Mutating a helical minibinder against an archaeal restriction endonuclease

The target is a restriction endonuclease, or possibly one domain of it, from a Candidatus Woesearchaeota archaeon. The site spans strands, helices and loops, mixing hydrophobic side chains with charged ones.

Target sequence: MLKKRNPEEFYRNSLRGFNAKVLLEHLFKEAGYETYPFGYESLFSRITTGIYREGEQTDTLKRIRSMPDLLVIDNKKKRVNLVEAKFTGFTNTESLIQSKSKIDRYYKYWNDSIIVVIVPTKEYVYAQYISKLDIPKQHYYKSGIKGEIYYFNLEKEFVPIYKIFPEITKEEIKRVRHIIDRIKPEVLRDK

Starting binder, 64 residues with two helices: MTKEEILKEIEKLVIEILELLFEIVALMRNDDEEGYDERFEEIVKKAKEIKKLIEELKELEAQL

Predicted complex (target, then binder):
């Protein structure tokens, strides 16, 4: 008889793999949302890469190549959201640092999408609409080899996830917190 | 279905969802609740089809 993996073990294994998408899929599912993979690499990488390497870069192709990771469906409220999953790393507790070109593409093509960020402190899961980050007025920085980057202050520019996805409870966030707090010392010790 | 046929169908469904997402914004602005609901149900249906096709693709790849 196969045994079902418990929720705490699932969260722990997801964070050890540094896979924010898988953790967030589980968090949304436990809250009663439906999630579907939507990102380019999960849907298209094999065939569309071949076809579009030879062909034109239409606006539709550019939209497809910049698709957020997840399609999140709220059947109760009949809402559909596109979500990009991020993790700040175990040592970064205040900010989300992102490529300017990547964020600019989300703003252009997926303005109504949401960035959801796991961070190992305070609220642990933050979210914000791309449209509310005021991208045209954002200050960016030059980072040598990495190119241009945005620095987003999570406390000032984002909100706790339950402000946008209210079915995600503070109790579920406490479980995420507990898992992160148990794993963080081990990851930092191993370097 | 062959692997190539599955991937082509997924591409078609994603493009259709893109068009529906574009339409749903306009319908919301015009306060067209019935049009909005119709497009929402279409998005859900197509998203479920994509998930099913992804599972079929994984099964075909596992046979190799």
């Amino acid at each position: 008889m196969l045994k079902k993996r418990n929720p705490e073990e699932f969260y722990r294994n997801s964070l050890r793999g540094f896979n924010a998408k898988v953790l967030l899929e589980h968090l949304f599912k436990e809250a009663g949302y439906e999630t579907y993979p939507f990102g380019y690499e999960s849907l298209f990488s094999r065939i569309t890469t071949g076809i579009y390497r030879e062909g034109e870069q239409t606006d539709t192709l550019k939209r497809i190549r910049s698709m957020p990771d997840l399609l999140v469906i709220d059947n109760k409220k009949k809402r559909v959201n596109l979500v990009e999953a991020k993790f700040t790393g175990f040592t970064n507790t205040e900010s989300l640092i992102q490529s300017k070109s990547k964020i600019d593409r989300y703003y252009k093509y997926w303005n109504d999408s949401i960035i959801v960020v796991i961070v190992p402190t305070k609220e642990y899961v933050y979210a914000q609409y791309i449209s509310k980050l005021d991208i045209p007025k954002q200050h960016y920085y030059k980072s040598g080899i990495k190119g241009e980057i945005y620095y987003f202050n999570l406390e000032k520019e984002f909100v706790p996830i339950y402000k946008i996805f209210p079915e995600i409870t503070k109790e579920e966030i406490k479980r995420v917190r507990h898992i992160i707090d148990r794993i963080k010392p081990e990851v930092l010790r191993d370097k | 279905m062959t692997k190539e046929e599955i991937l082509k169908e997924i591409e078609k469904l994603v493009i259709e969802i893109l068009e529906l997402l574009f339409e749903i914004v306009a319908l919301m602005r015009n306060d067209d609740e019935e049009g909005y609901d119709e497009r929402f149900e279409e998005i859900v249906k197509k998203a479920k089809e994509i998930k099913k096709l992804i599972e079929e693709l994984k099964e075909l790849e596992a046979q190799l």

All structures and binding effects here are a prediction model's estimates, presumably reasonable but never measured. Each mutant is made from, and compared with, the best design so far, called the baseline. Residues belong to the binder unless marked as the target's.

Problem: What comes of arginine in place of Lys3, leucine in place of Ile15 and aspartate in place of Glu19?

Solution: The mutant ranks about the same and is not kept. On the first helix, Ile15 grazes target Ile64, whereas leucine rests against target Ile51. The other positions have no lasting contact.

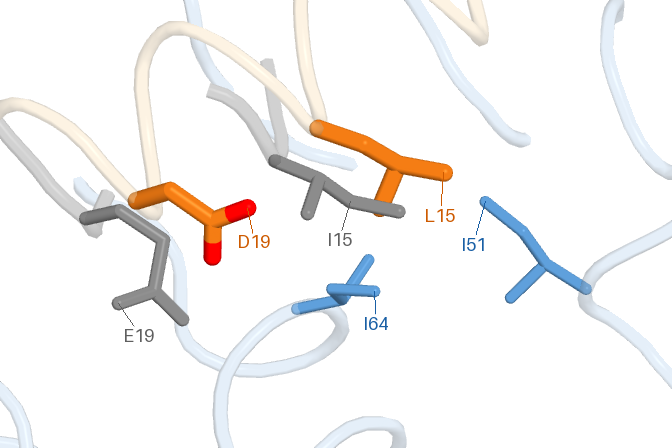
Leucine for Ile15 and aspartate for Glu19 near target Ile51 and Ile64, with old side chains gray, new ones orange and target residues blue. In every panel, a dashed line is a polar contact in that particular model; the discussion ignores those that don't recur across predictions.

Problem: What about valine in place of Leu21, tyrosine in place of Ile24 and arginine in place of Lys58?

Solution: This ranks worse, with no reliable placement on the target. Of the three, only Leu21 has a steady partner in the baseline, target Leu82, which the shorter valine may fail to reach.

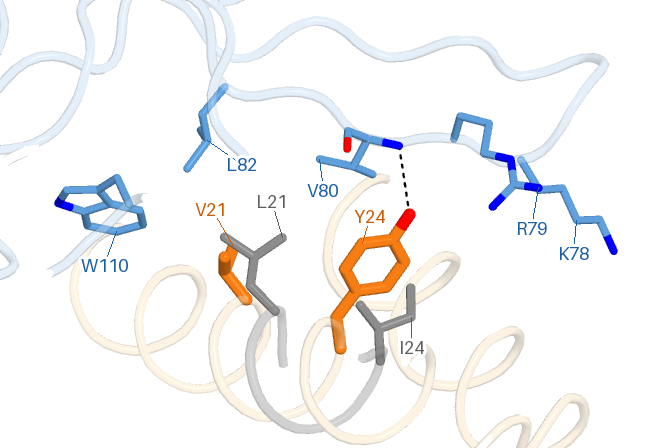
Tyrosine for Ile24 and valine for Leu21, with target Val80, Leu82 and Trp110.

Problem: How does the binder fare with arginine in place of Lys3, leucine in place of Ile54 and isoleucine in place of Leu60?

Solution: The set is predicted to be harmless, and the baseline stays. Arg3 gains a hydrogen bond to the backbone of target Arg46, while position 54, on the second helix, keeps target Leu43 but loses target Pro37. Position 60 remains uninvolved.

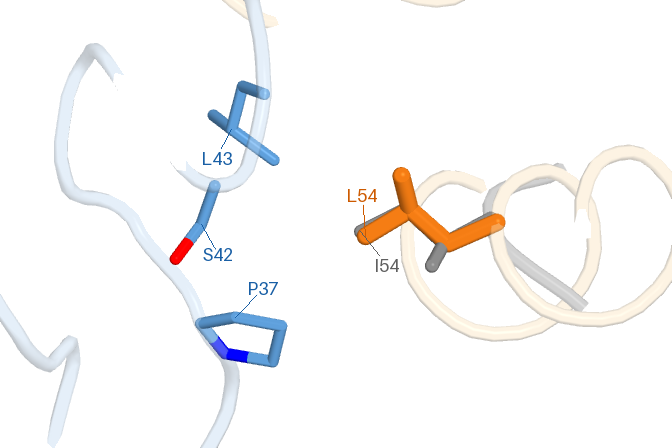
Leucine for Ile54 beside target Pro37, Ser42 and Leu43.

Problem: What follows from isoleucine in place of Leu7 and histidine in place of Phe40?

Solution: The pair is predicted to be harmful, and the docking becomes uncertain. In the baseline, Leu7 touches target Ile47, and Phe40 lies against target Ile73, Lys78, Arg79 and Val80. Polar histidine probably suits the hydrocarbon parts of that patch less well.

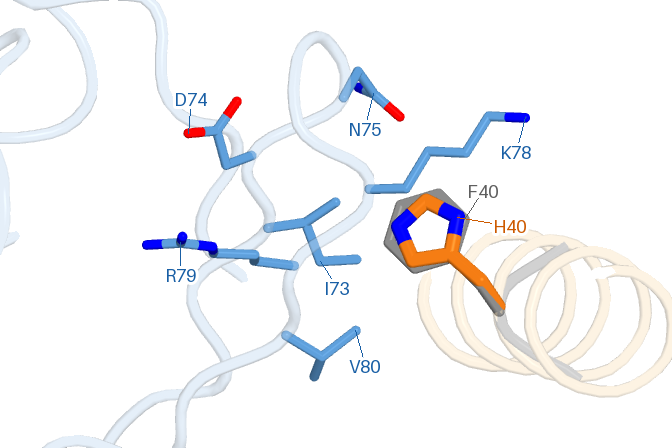
Histidine for Phe40, overlaid on the earlier pose, with target Ile73, Lys78, Arg79 and Val80.

Problem: What happens with arginine in place of Lys3, alanine in place of Val14 and leucine in place of Ile15?

Solution: The mutant ranks far better and becomes the baseline. Val14 touches target Phe38, Phe44 and Met67, whereas alanine meets target Leu43 and Phe44. Leu15 now lies against target Phe44 too, and Glu11 reaches target Ile47, though Ile17 leaves target Phe38. Arg3 has no steady partner.

The mutations at 3 and 15 make no net difference alongside Asp19, which points to alanine, alone or together with them. Its small, helix-favoring side chain may let the first helix settle more comfortably around target Phe44.

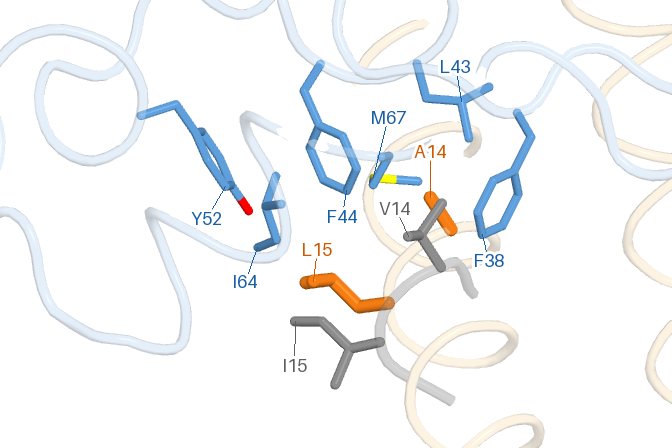
Alanine for Val14 and leucine for Ile15, with target Phe38, Leu43, Phe44 and Met67.

Problem: What is the effect of tyrosine in place of Ile24 and isoleucine in place of Leu60?

Solution: They rank far worse. Previously idle, position 24 now hydrogen-bonds to the backbone of target Lys78 and Val80, and Arg29 pairs with target Asp112. However, binder Tyr36 loses its own bond to target Lys78, and Lys51 nears the like-charged target Lys29. Position 60 stays out of contact. The new bonds may come at the price of a better arrangement.

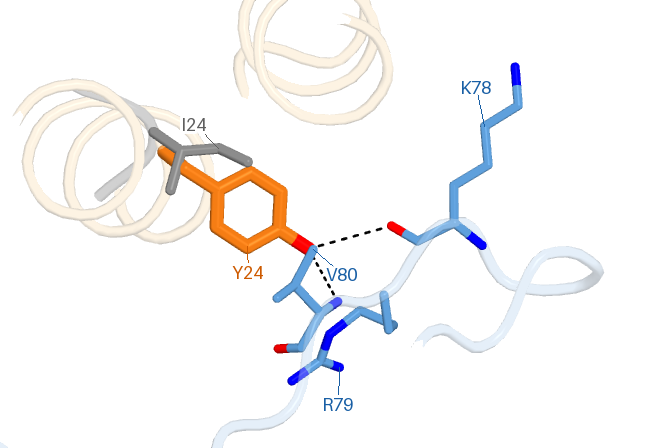
Tyrosine for Ile24 beside target Lys78, Arg79 and Val80.

Problem: How about methionine in place of Glu11 and isoleucine in place of Leu18?

Solution: This mutant ranks worse. Glu11 touches target Ile47 and hydrogen-bonds to target Tyr52, while methionine, lacking the carboxylate, lies against target Phe44 instead. Isoleucine at 18 keeps target Met67 and Trp110 but loses target Phe38 and Ile64. Either loss could matter.

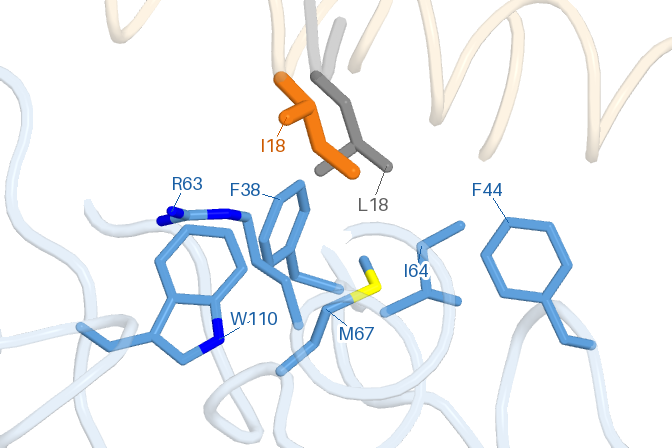
Isoleucine for Leu18 among target Phe38, Ile64, Met67 and Trp110.

Problem: What comes of glycine in place of Phe22 and leucine in place of Ile54?

Solution: The pair is predicted to be helpful, and both mutations enter the baseline. Glycine gives up the ring's contact with target Arg63, position 54 stays against target Pro37, and Leu21 gains target Val80. Removing bulk may let the neighboring helix surface fit better, although glycine usually destabilizes helices, and neither mutation is tested alone.

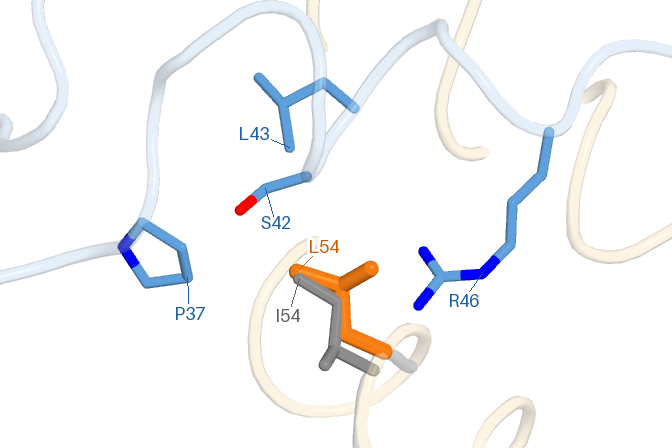
Leucine for Ile54 with target Pro37, Ser42, Leu43 and Arg46.

Problem: What happens with glutamine in place of Tyr36 and glutamine in place of Glu61?

Solution: The result ranks far worse. Position 36 loses its packing and backbone hydrogen bond with target Lys78, and neutral Gln61 cannot keep the salt bridge to target Arg46. The binder shifts, perhaps because both ends of its second helix are loosened.

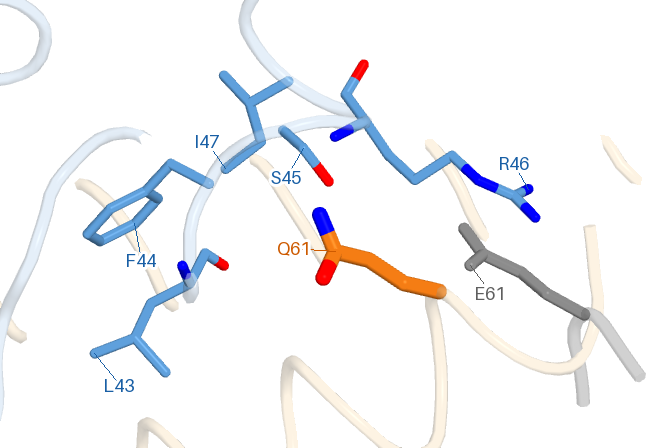
Glutamine for Glu61 near target Leu43 and Arg46, with the old binder overlaid on the new pose.

Problem: What about isoleucine in place of Leu21, leucine in place of Phe40 and proline in place of Ala47?

Solution: These are predicted to be very harmful, leaving no trustworthy pose. All three original residues contact the target: Leu21 at its Phe38, Val80 and Leu82, Phe40 around its Ile73, and Ala47 at its Tyr36. Besides altered packing, a proline in mid-helix may distort the binder itself.

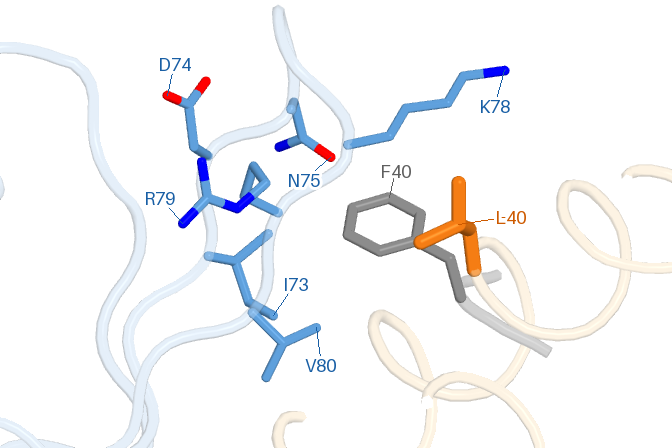
Leucine for Phe40, overlaid on the earlier pose, near target Ile73 and Val80.

Problem: How does the binder fare with glycine in place of Leu18 and arginine in place of Lys58?

Solution: It ranks worse. Leu18 nestles against target Phe38 and Trp110, while glycine only skims target Arg63 and Trp110. Position 58 has no steady contact either way, so lost hydrophobic packing is the likelier cause.

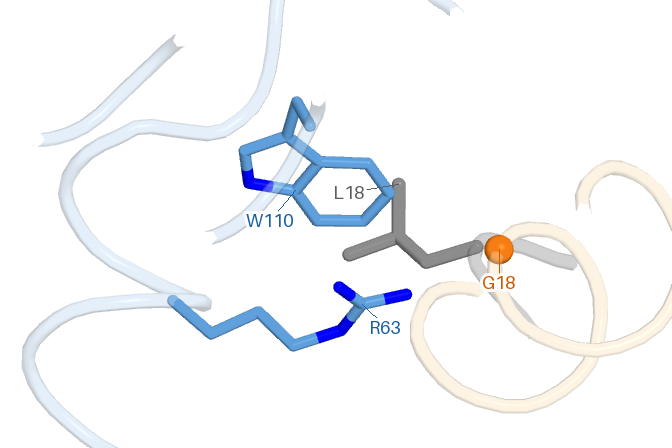
Glycine for Leu18 near target Arg63 and Trp110, with the old binder overlaid on the new pose.

Problem: What follows from serine in place of Ile10 and leucine in place of Phe40?

Solution: The mutant ranks far worse and cannot be placed with confidence. Small, polar serine is probably a poor substitute for Ile10 against target Leu43, and leucine lacks the broad ring that Phe40 lays on the target's strands.

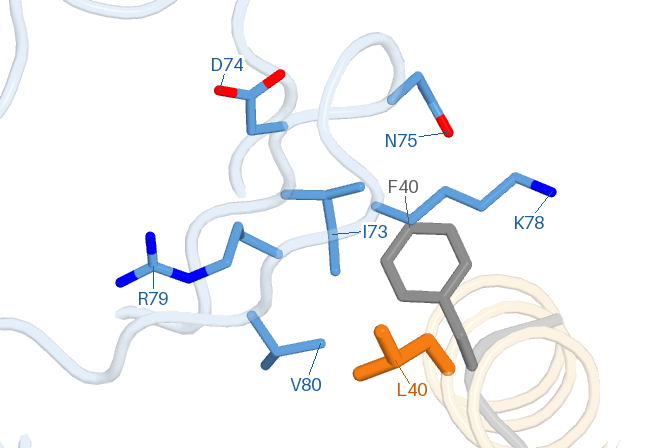
Leucine for Phe40, overlaid on the earlier pose, with target Ile73, Lys78, Arg79 and Val80.

Problem: What is the effect of glycine in place of Leu18 and serine in place of Tyr36?

Solution: Together they are predicted to be very harmful, and no dependable pose emerges. The drop exceeds that of the other Gly18 mutant, suggesting an added cost from removing binder Tyr36. Serine has a hydroxyl too, but is probably too short to reach the backbone of target Lys78.

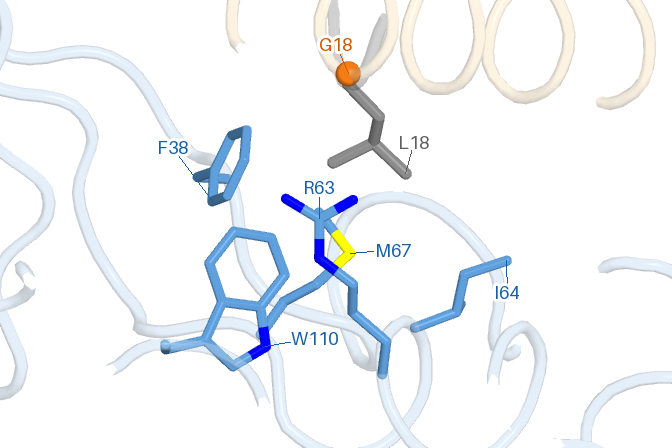
Glycine for Leu18, overlaid on the earlier pose, with target Phe38, Met67 and Trp110.

Problem: How about lysine in place of Arg3, serine in place of Asn30 and isoleucine in place of Leu54?

Solution: This set ranks far worse. Position 3 loses only a glancing touch on target Arg46, position 30 has no steady partner, and position 54 still meets target Pro37. The contacts do not explain so large a drop.

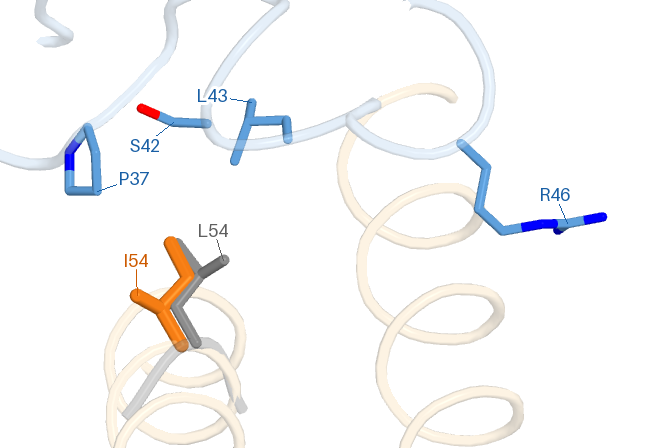
Isoleucine for Leu54 with target Pro37, Ser42, Leu43 and Arg46.

Problem: What comes of phenylalanine in place of Leu7, methionine in place of Ile24 and methionine in place of Phe40?

Solution: The combination is predicted to be very harmful. The binder moves, with Met40 leaving the strand patch and merely brushing target Ile183. Position 7 loses target Arg46, Glu11 loses target Ile47 and Tyr52, and position 24 remains idle. Flexible methionine may not hold the patch as a rigid ring does.

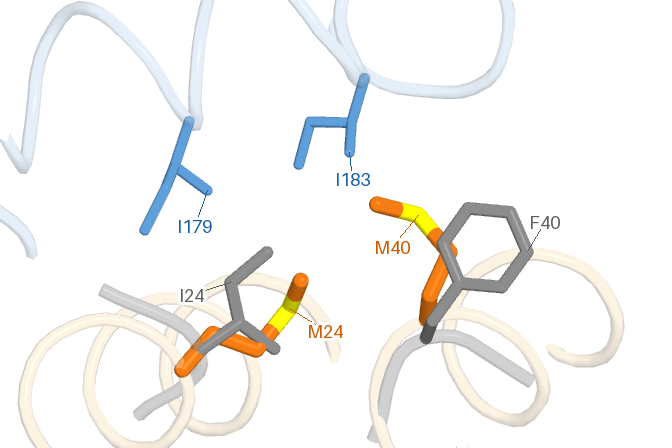
Methionines for Phe40 and Ile24, with target Ile179 and Ile183 and the old binder overlaid on the new pose.

Problem: What happens with glutamine in place of Arg3, methionine in place of Leu21 and arginine in place of Leu54?

Solution: The mutant ranks far worse. Gln3 has no lasting contact, Met21 trades target Phe38 for target Leu71, and Arg54 adds hydrogen bonds to the backbone of target Pro37 and Ser42. Elsewhere, Glu11 loses target Tyr52, and Lys48 moves from target Tyr36 to target Glu34. The new polar contacts may not repay the lost packing and the cost of stripping water from arginine.

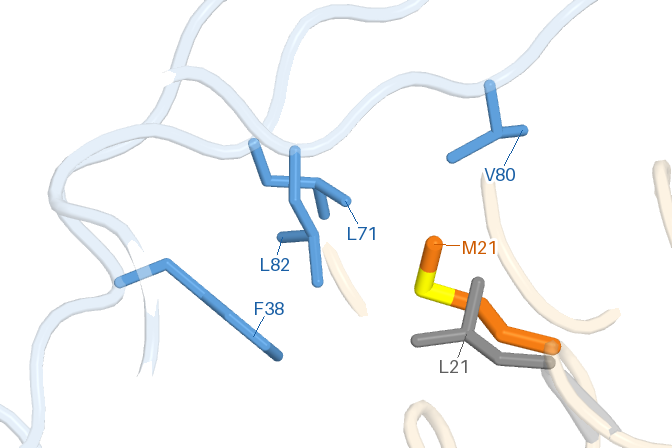
Methionine for Leu21 among target Phe38, Leu71, Val80 and Leu82.

Problem: What about isoleucine in place of Leu15 and arginine in place of Lys48?

Solution: The pair ranks worse. Position 15 still touches target Phe44, while position 48 exchanges packing against target Tyr36 for a salt bridge to target Glu34. Leu21 loses target Phe38 and Leu54 loses target Pro37, which may outweigh the bridge and the contacts gained by Leu7 and Leu18.

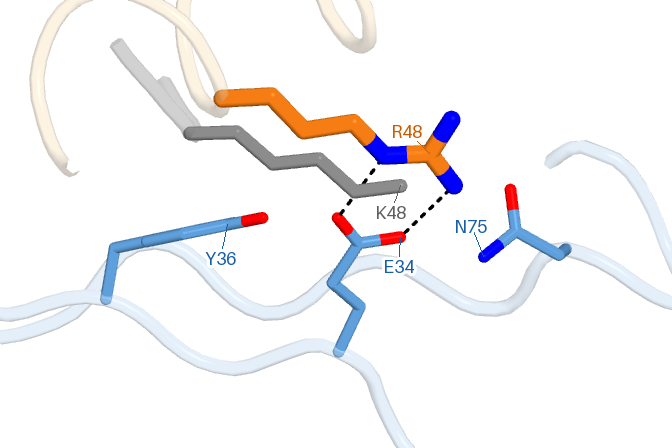
Arginine for Lys48 beside target Glu34, Tyr36 and Asn75.

Problem: How does the binder fare with tryptophan in place of Arg3, asparagine in place of Phe40 and arginine in place of Leu54?

Solution: It ranks far worse, with no credible docking. Polar side chains replace hydrophobic ones facing target Ile73, Val80 and Pro37. That is a plausible cause, though the bulky tryptophan may contribute.

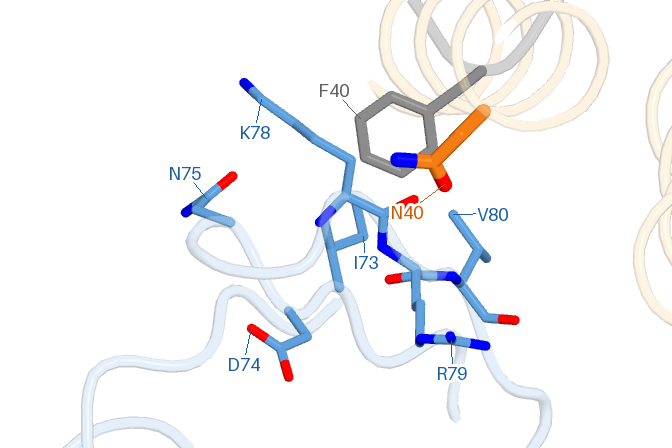
Asparagine for Phe40 with target Ile73, Lys78, Arg79 and Val80.

The best design overall has arginine in place of Lys3, alanine in place of Val14, leucine in place of Ile15, glycine in place of Phe22 and leucine in place of Ile54. It ranks far better than the start, and its interface is predicted with confidence.

Final sequence: MTREEILKEIEKLALEILELLGEIVALMRNDDEEGYDERFEEIVKKAKEIKKLLEELKELEAQL

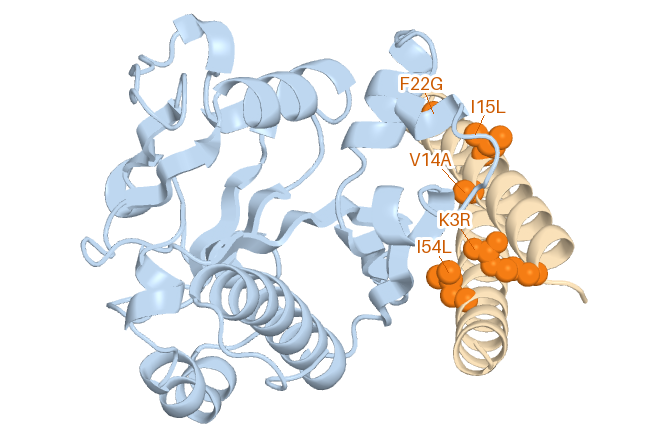
The final complex, with the target pale blue, the binder pale orange and side chains that differ from the start as orange spheres.

For this target, the predictions favor a closely fitted hydrophobic face. On the first helix, that means Ile10 against target Leu43, a small Ala14 with Leu15 at target Phe44, Leu18 against target Phe38 and Trp110, and Leu21 against target Phe38, Val80 and Leu82. Position 22 needs no bulk when paired with Leu54, which rests on target Pro37. On the second helix, they favor the Phe40 ring over target Ile73 and Val80: every mutant lacking it ranks worse, though each carries other mutations too.

Around that face, the predictions favor keeping the hydrogen bonds from Glu11 to target Tyr52 and from binder Tyr36 to the backbone of target Lys78, along with acidic side chains at 37 and 61 for target Lys78 and Arg46. They disfavor combinations that shrink or reshape Leu18 and Leu21, enlarge Ile24, put proline at 47 or place arginine at 54, as well as those that gain new polar bonds at the expense of existing contacts.